The surface this nanobody covers on tropinone reductase is mostly helical and rich in acidic side chains. Among the carboxylates lies a patch of leucine, tryptophan and histidine, where a short strand meets a helix.

The target sequence is: MTQQRWRLDGQTALITGASAGIGLAIAHELAGLGADLMIVGRDLDMLESARDELLDVYPQHQVHALAADVSDDEDRRQILDWVEDHADGLHILVNNAGGNITKPATEYSEDEWRGIFETNLFSAFELSRYAHPLLARHASSAIVNVGSVSGLTHVRSGVVYGMTKAAMHQMTRNLAVEWAEDGIRVNAVAPWYIRTRRTSGPLSDTDYYEEVIGRTPMRRIGEPEEVASAVGFLCLPASSYVTGECIAVDGGFLRYGF

The starting nanobody is: QVQLQESGGGSVQAGGSLRLSCVASGSVDKIRWTDWYRQAPGKQRELVAGIGRYGATFYGDFVKGRFTISRDNAKNTVYLQMDSLKPEDTAVYYCAAITRDSGGKKIVYWGHGTQVTVSS

Residues are numbered sequentially along each chain, without an antibody numbering scheme. Every structure and binding outcome here is a computed prediction, and none has been measured. Each round edits the current lead, the best design so far.

## Round 1: D35W

We begin in CDR1 with D35W, which is predicted to weaken binding greatly. The binder's D35 hydrogen bonds to the target's H86, and with tryptophan there, no reliable binding pose emerges. The large ring probably fits poorly where a short polar group sits.

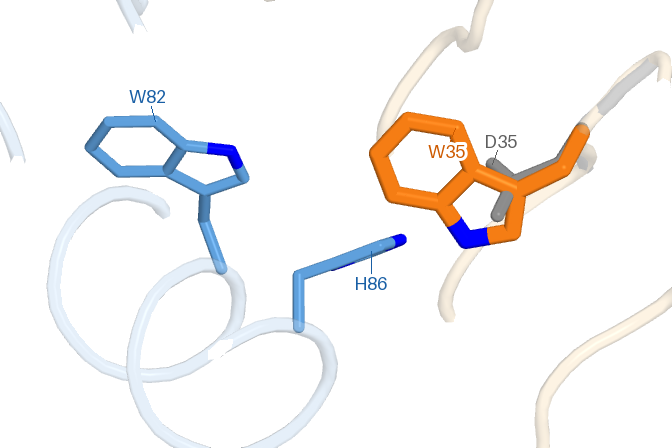
D35W is laid onto the earlier pose, with the old side chain gray, the new one orange, and target residues W82 and H86 blue. Here and below, any dashes link polar atoms that lie close in one sampled model; a bond that most other predictions lack is treated as absent in the text.

## Round 2: R32F

R32F, also in CDR1, is expected to reduce affinity sharply. The arginine rests against the target's D81 and forms salt bridges with D81, E84 and D85. Phenylalanine offers this acidic cluster no charge, which may be why the variant cannot be placed with confidence.

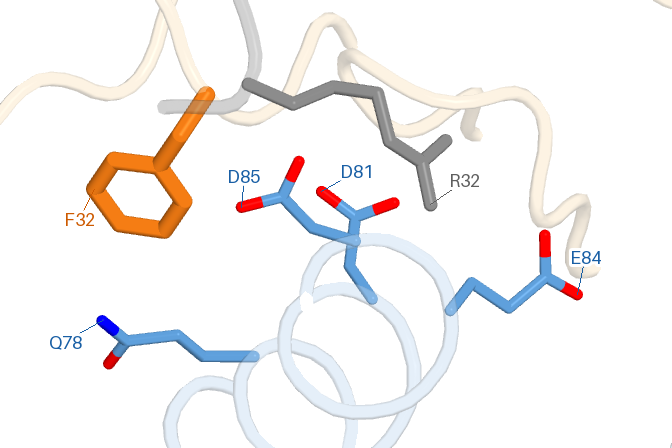
R32F is shown with target residues Q78, D81, E84 and D85.

## Round 3: Y54E

For Y54E, in CDR2, the predicted effect is strongly positive. The tyrosine lies against the target's E74 and Q78. Glutamate keeps the contact with Q78 and adds a backbone hydrogen bond to it, but also brings a negative charge close to E74. These mixed contacts do not readily explain so large a gain. The variant becomes the current lead.

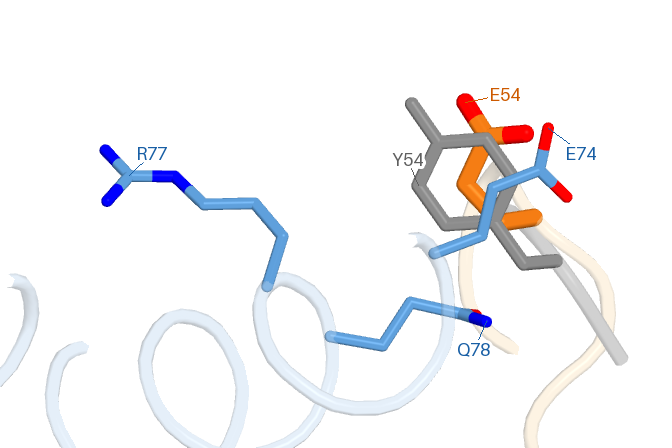
Y54E is shown with target residues E74, R77 and Q78.

## Round 4: T57F

Further along CDR2, T57F is predicted to weaken binding. Threonine only grazes the target's L66 and A67, whereas phenylalanine reaches its L44. An added hydrophobic contact is evidently no guarantee of improvement, and we keep threonine.

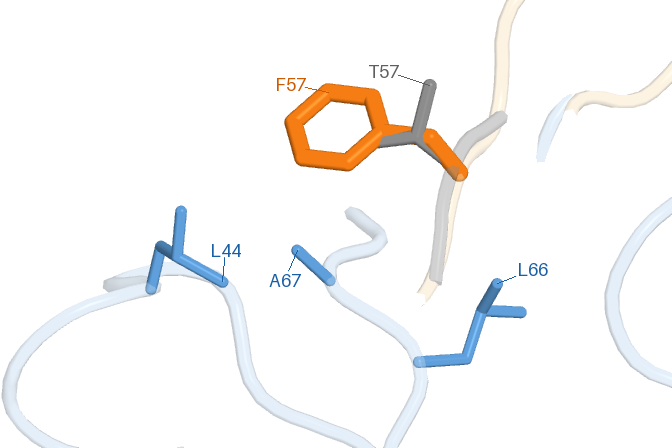
T57F appears beside target residues L44, L66 and A67.

## Round 5: F58I

Next door, F58I has a large negative predicted effect. The binder's F58 sits on the patch formed by the target's L66, W82 and H86, and the isoleucine variant finds no convincing pose. Both side chains are hydrophobic, so the size and flat shape of the ring probably matter.

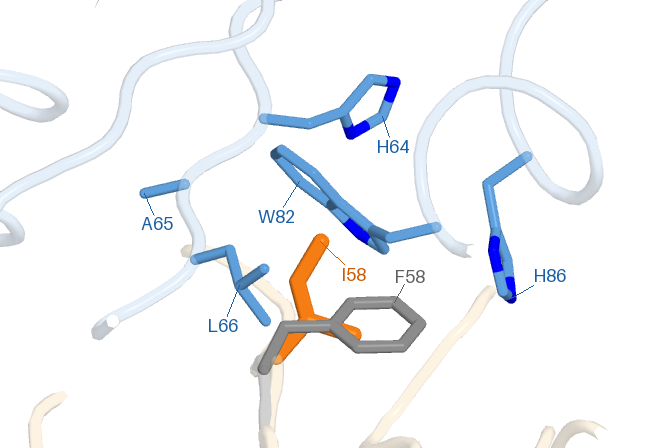
F58I is laid onto the earlier pose, near target residues H64, A65, L66, W82 and H86.

## Round 6: G55V

With G55V in CDR2, the nanobody is predicted to bind more weakly. Glycine brushes the target's Q78, and valine makes only glancing contact with its A67 and D75. The binder's R53 gains salt bridges to the target's E74 and D81, but the binder's A56 loses its backbone hydrogen bond to Q78. The branched side chain may shift the loop at a net cost.

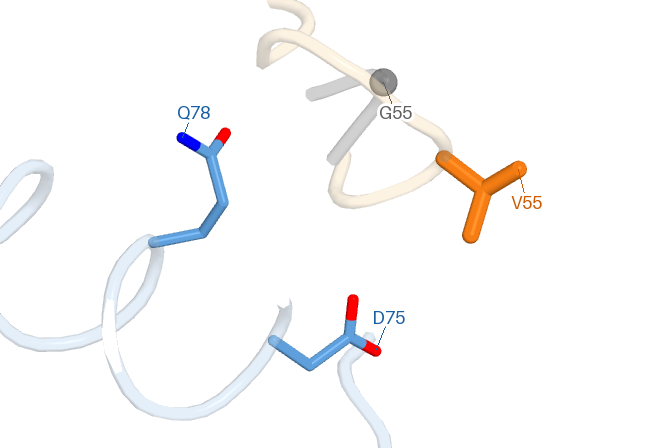
G55V is shown with target residues D75 and Q78.

## Round 7: W33F and F58A

Together, W33F in CDR1 and F58A in CDR2 are expected to reduce affinity greatly. In the current lead, W33 lies against the target's W82, D85 and H86 and hydrogen bonds to D85, while F58 shares the W82 and H86 surface. Shrinking both leaves no dependable pose, and we cannot divide the loss between the edits.

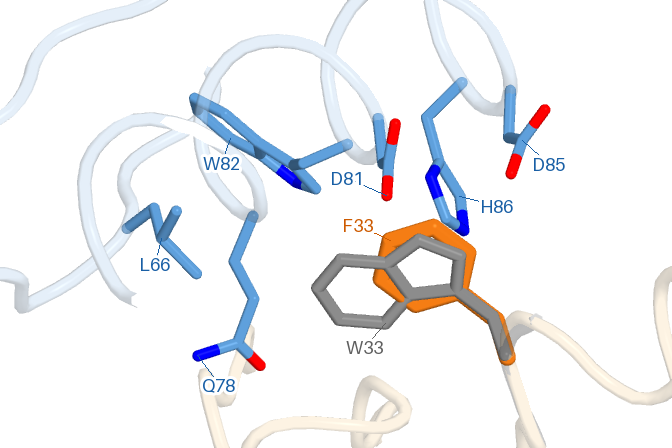
W33F is laid onto the earlier pose, near target residues including W82, D85 and H86.

## Round 8: Y59H

The predicted effect of Y59H, at the end of CDR2, is negative. Histidine preserves the backbone hydrogen bond to the target's R51 but gives up tyrosine's packing against its L44. The salt bridge from the binder's K64 to the target's D52 also disappears, and either loss could contribute.

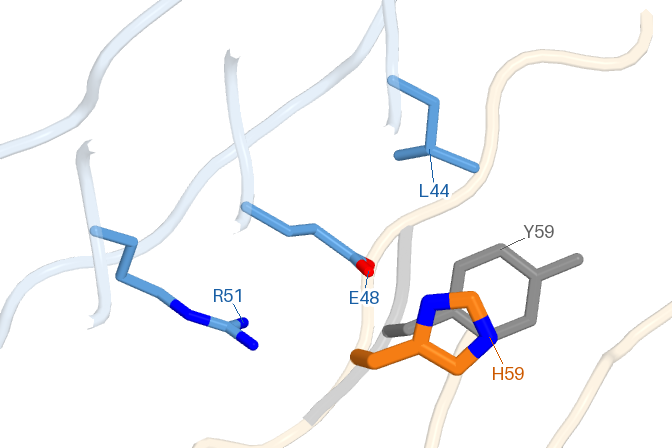
Y59H appears beside target residues L44, E48 and R51.

## Round 9: R32Y and I98V

Pairing R32Y in CDR1 with I98V in CDR3 is predicted to weaken binding severely. Tyrosine cannot reproduce the arginine's salt bridges, and valine shortens a side chain that rests on the target's D85 and H86. The pose becomes uncertain. Round 2 makes the lost charge a plausible cause, though neither edit is tested alone.

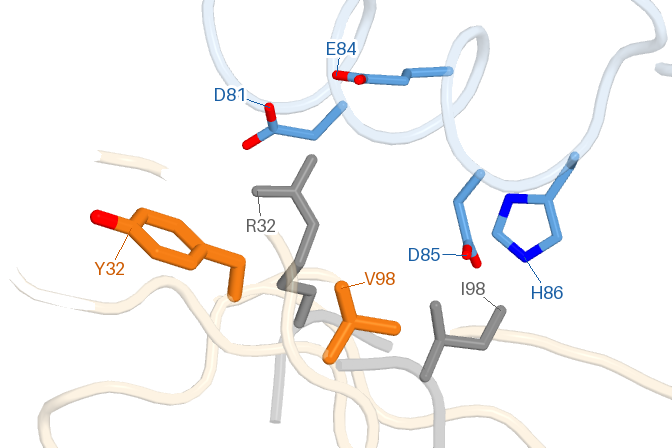
R32Y and I98V are shown with target residues D81, E84, D85 and H86.

## Round 10: W33N and F58W

A variant carrying W33N and F58W is predicted to bind far more weakly. Of the binder's rings that meet the target's W82 and H86, one gives way to a small amide and the other grows. No trustworthy complex results, suggesting that bulk cannot simply be moved between these positions, though either edit could be responsible.

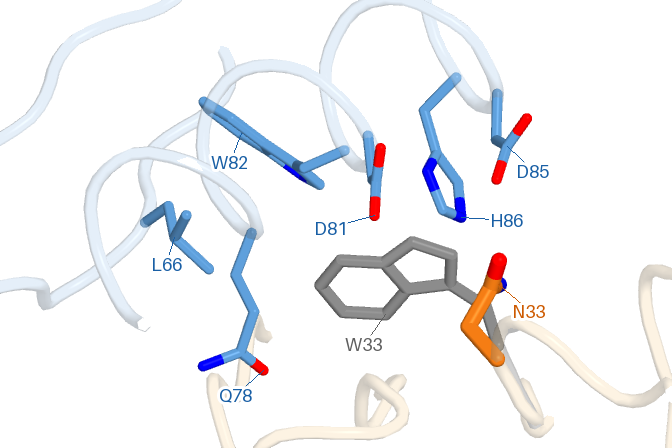
W33N is laid onto the earlier pose, near target residues including W82, D85 and H86.

## Round 11: W33Y

For W33Y alone, the predicted effect is strongly negative. Tyrosine is aromatic and can donate a hydrogen bond, yet the nanobody no longer has a well-defined placement. Tryptophan's broader ring may be needed to span the target's W82 and H86 while reaching D85.

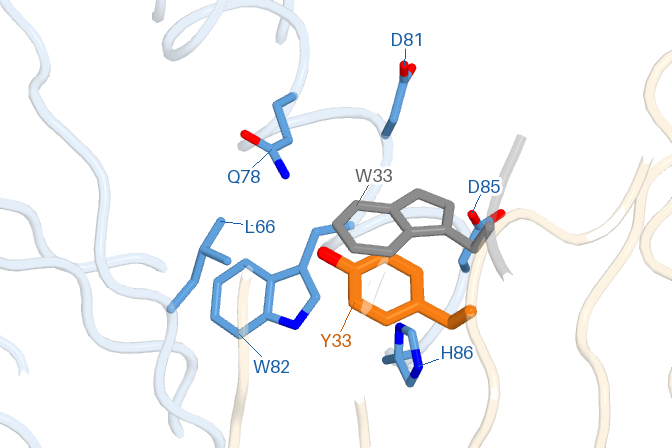
W33Y is shown with target residues L66, Q78, D81, W82, D85 and H86.

## Round 12: Y59L

Back in CDR2, Y59L is expected to reduce affinity sharply. The tyrosine touches the target's L44 and makes a backbone hydrogen bond to its R51. Leucine could in principle do both, but it yields no reliable pose, so the contacts leave the size of the loss unexplained.

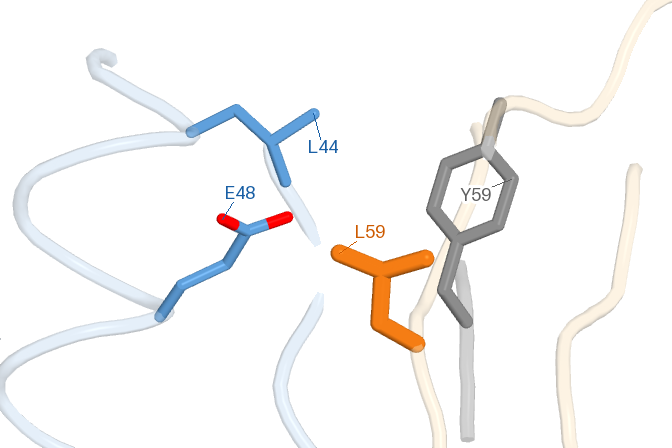
Y59L appears beside target residues L44 and E48.

## Round 13: A56L

A56L, in CDR2, is predicted to strengthen binding. Alanine contacts the target's Q78 and makes a backbone hydrogen bond to it. Leucine keeps both and extends to the target's L66 and D75. Filling that space apparently outweighs the loss of contact between the binder's Y59 and the target's L44. The current lead now carries Y54E and A56L.

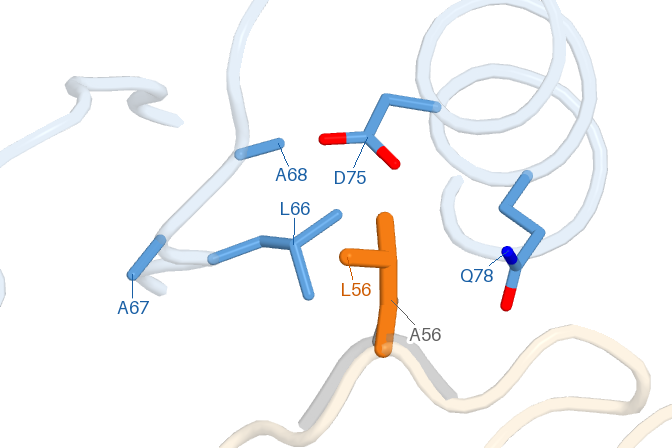
A56L is shown with target residues L66, A67, A68, D75 and Q78.

## Round 14: E54Y and G55R

The CDR2 pair E54Y and G55R is expected to enhance affinity. Restoring tyrosine gives up the backbone hydrogen bond to the target's Q78, but removes the like charge near E74 and packs against both residues. Arginine forms a salt bridge to the target's D75, where glycine only skimmed Q78. Elsewhere, the binder's W33 gains a hydrogen bond to D85, its R53 a salt bridge to D81, and its L56 a contact with A68.

A better charge match with this acidic surface is a reasonable explanation, although neither edit can take the credit alone. Both enter the current lead.

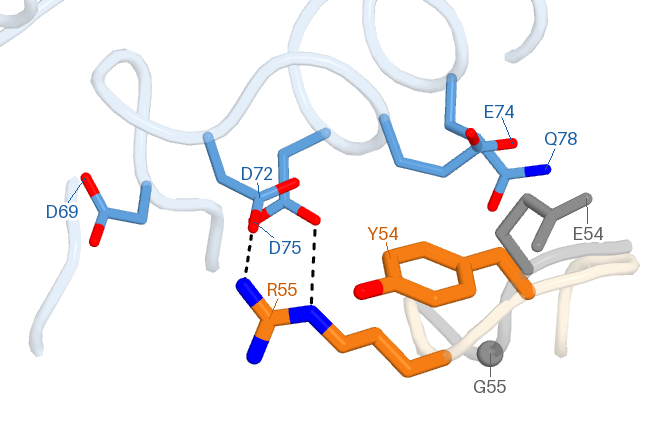
E54Y and G55R are shown with target residues D69, D72, E74, D75 and Q78.

## Round 15: R32K

With R32K in CDR1, the design is predicted to bind much more weakly. Lysine keeps the positive charge, yet its complex cannot be modelled with confidence. Taken with the aromatic replacements, this suggests that bridging the target's D81, E84 and D85 depends on arginine's reach and broad guanidinium group as well as its charge.

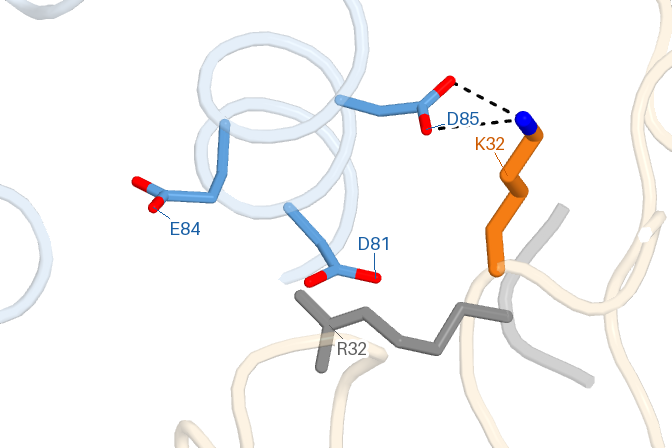
R32K appears beside target residues D81, E84 and D85.

## Round 16: Y59A

Y59A, in CDR2, has a negative predicted effect. The backbone hydrogen bond to the target's R51 survives, while the binder's W33 loses its hydrogen bond to the target's D85. The local contacts do not explain this, but tyrosine may help seat the nanobody as a whole, which would fit the histidine and leucine results too.

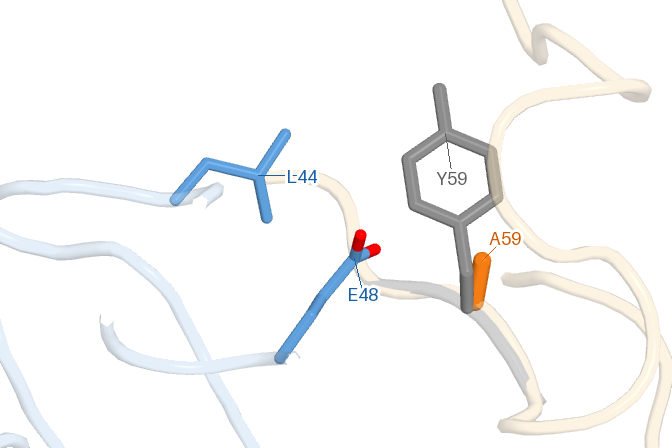
Y59A is shown with target residues L44 and E48.

## What this target wants

The best design overall comes from round 14: QVQLQESGGGSVQAGGSLRLSCVASGSVDKIRWTDWYRQAPGKQRELVAGIGRYRLTFYGDFVKGRFTISRDNAKNTVYLQMDSLKPEDTAVYYCAAITRDSGGKKIVYWGHGTQVTVSS

Because position 54 returns to tyrosine, it differs from the start only by G55R and A56L. Its interface is modelled with confidence, and it is predicted to bind far more tightly than the starting nanobody.

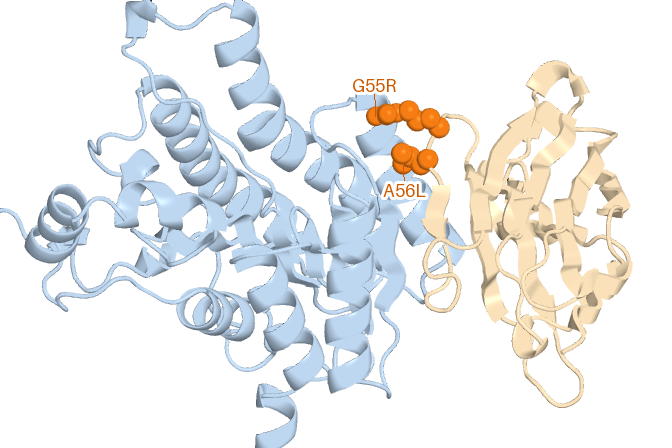
The final complex shows the target in pale blue and the binder in pale orange, with the G55R and A56L side chains as orange spheres.

The predictions favor an aromatic core, with the binder's W33 and F58 covering the target's L66, W82 and H86 between them. Beside it, the binder's small, polar D35 and aliphatic I98 also meet H86.

Around that core, they favor positive side chains facing the target's acids. Position 32 calls specifically for arginine against D81, E84 and D85, and the binder's R53, R55, K64 and R100 make further salt bridges. In CDR2, the preferred choices are leucine at 56 for extra packing, tyrosine at 54 when paired with arginine at 55, and tyrosine at 59. Glutamate at 54 is also favored in the original loop, so charge alone is an incomplete guide.

The predictions argue against tryptophan at 35, valine at 55 and phenylalanine at 57, and against replacing the binder's R32, W33, F58 or Y59, even with side chains that look chemically similar.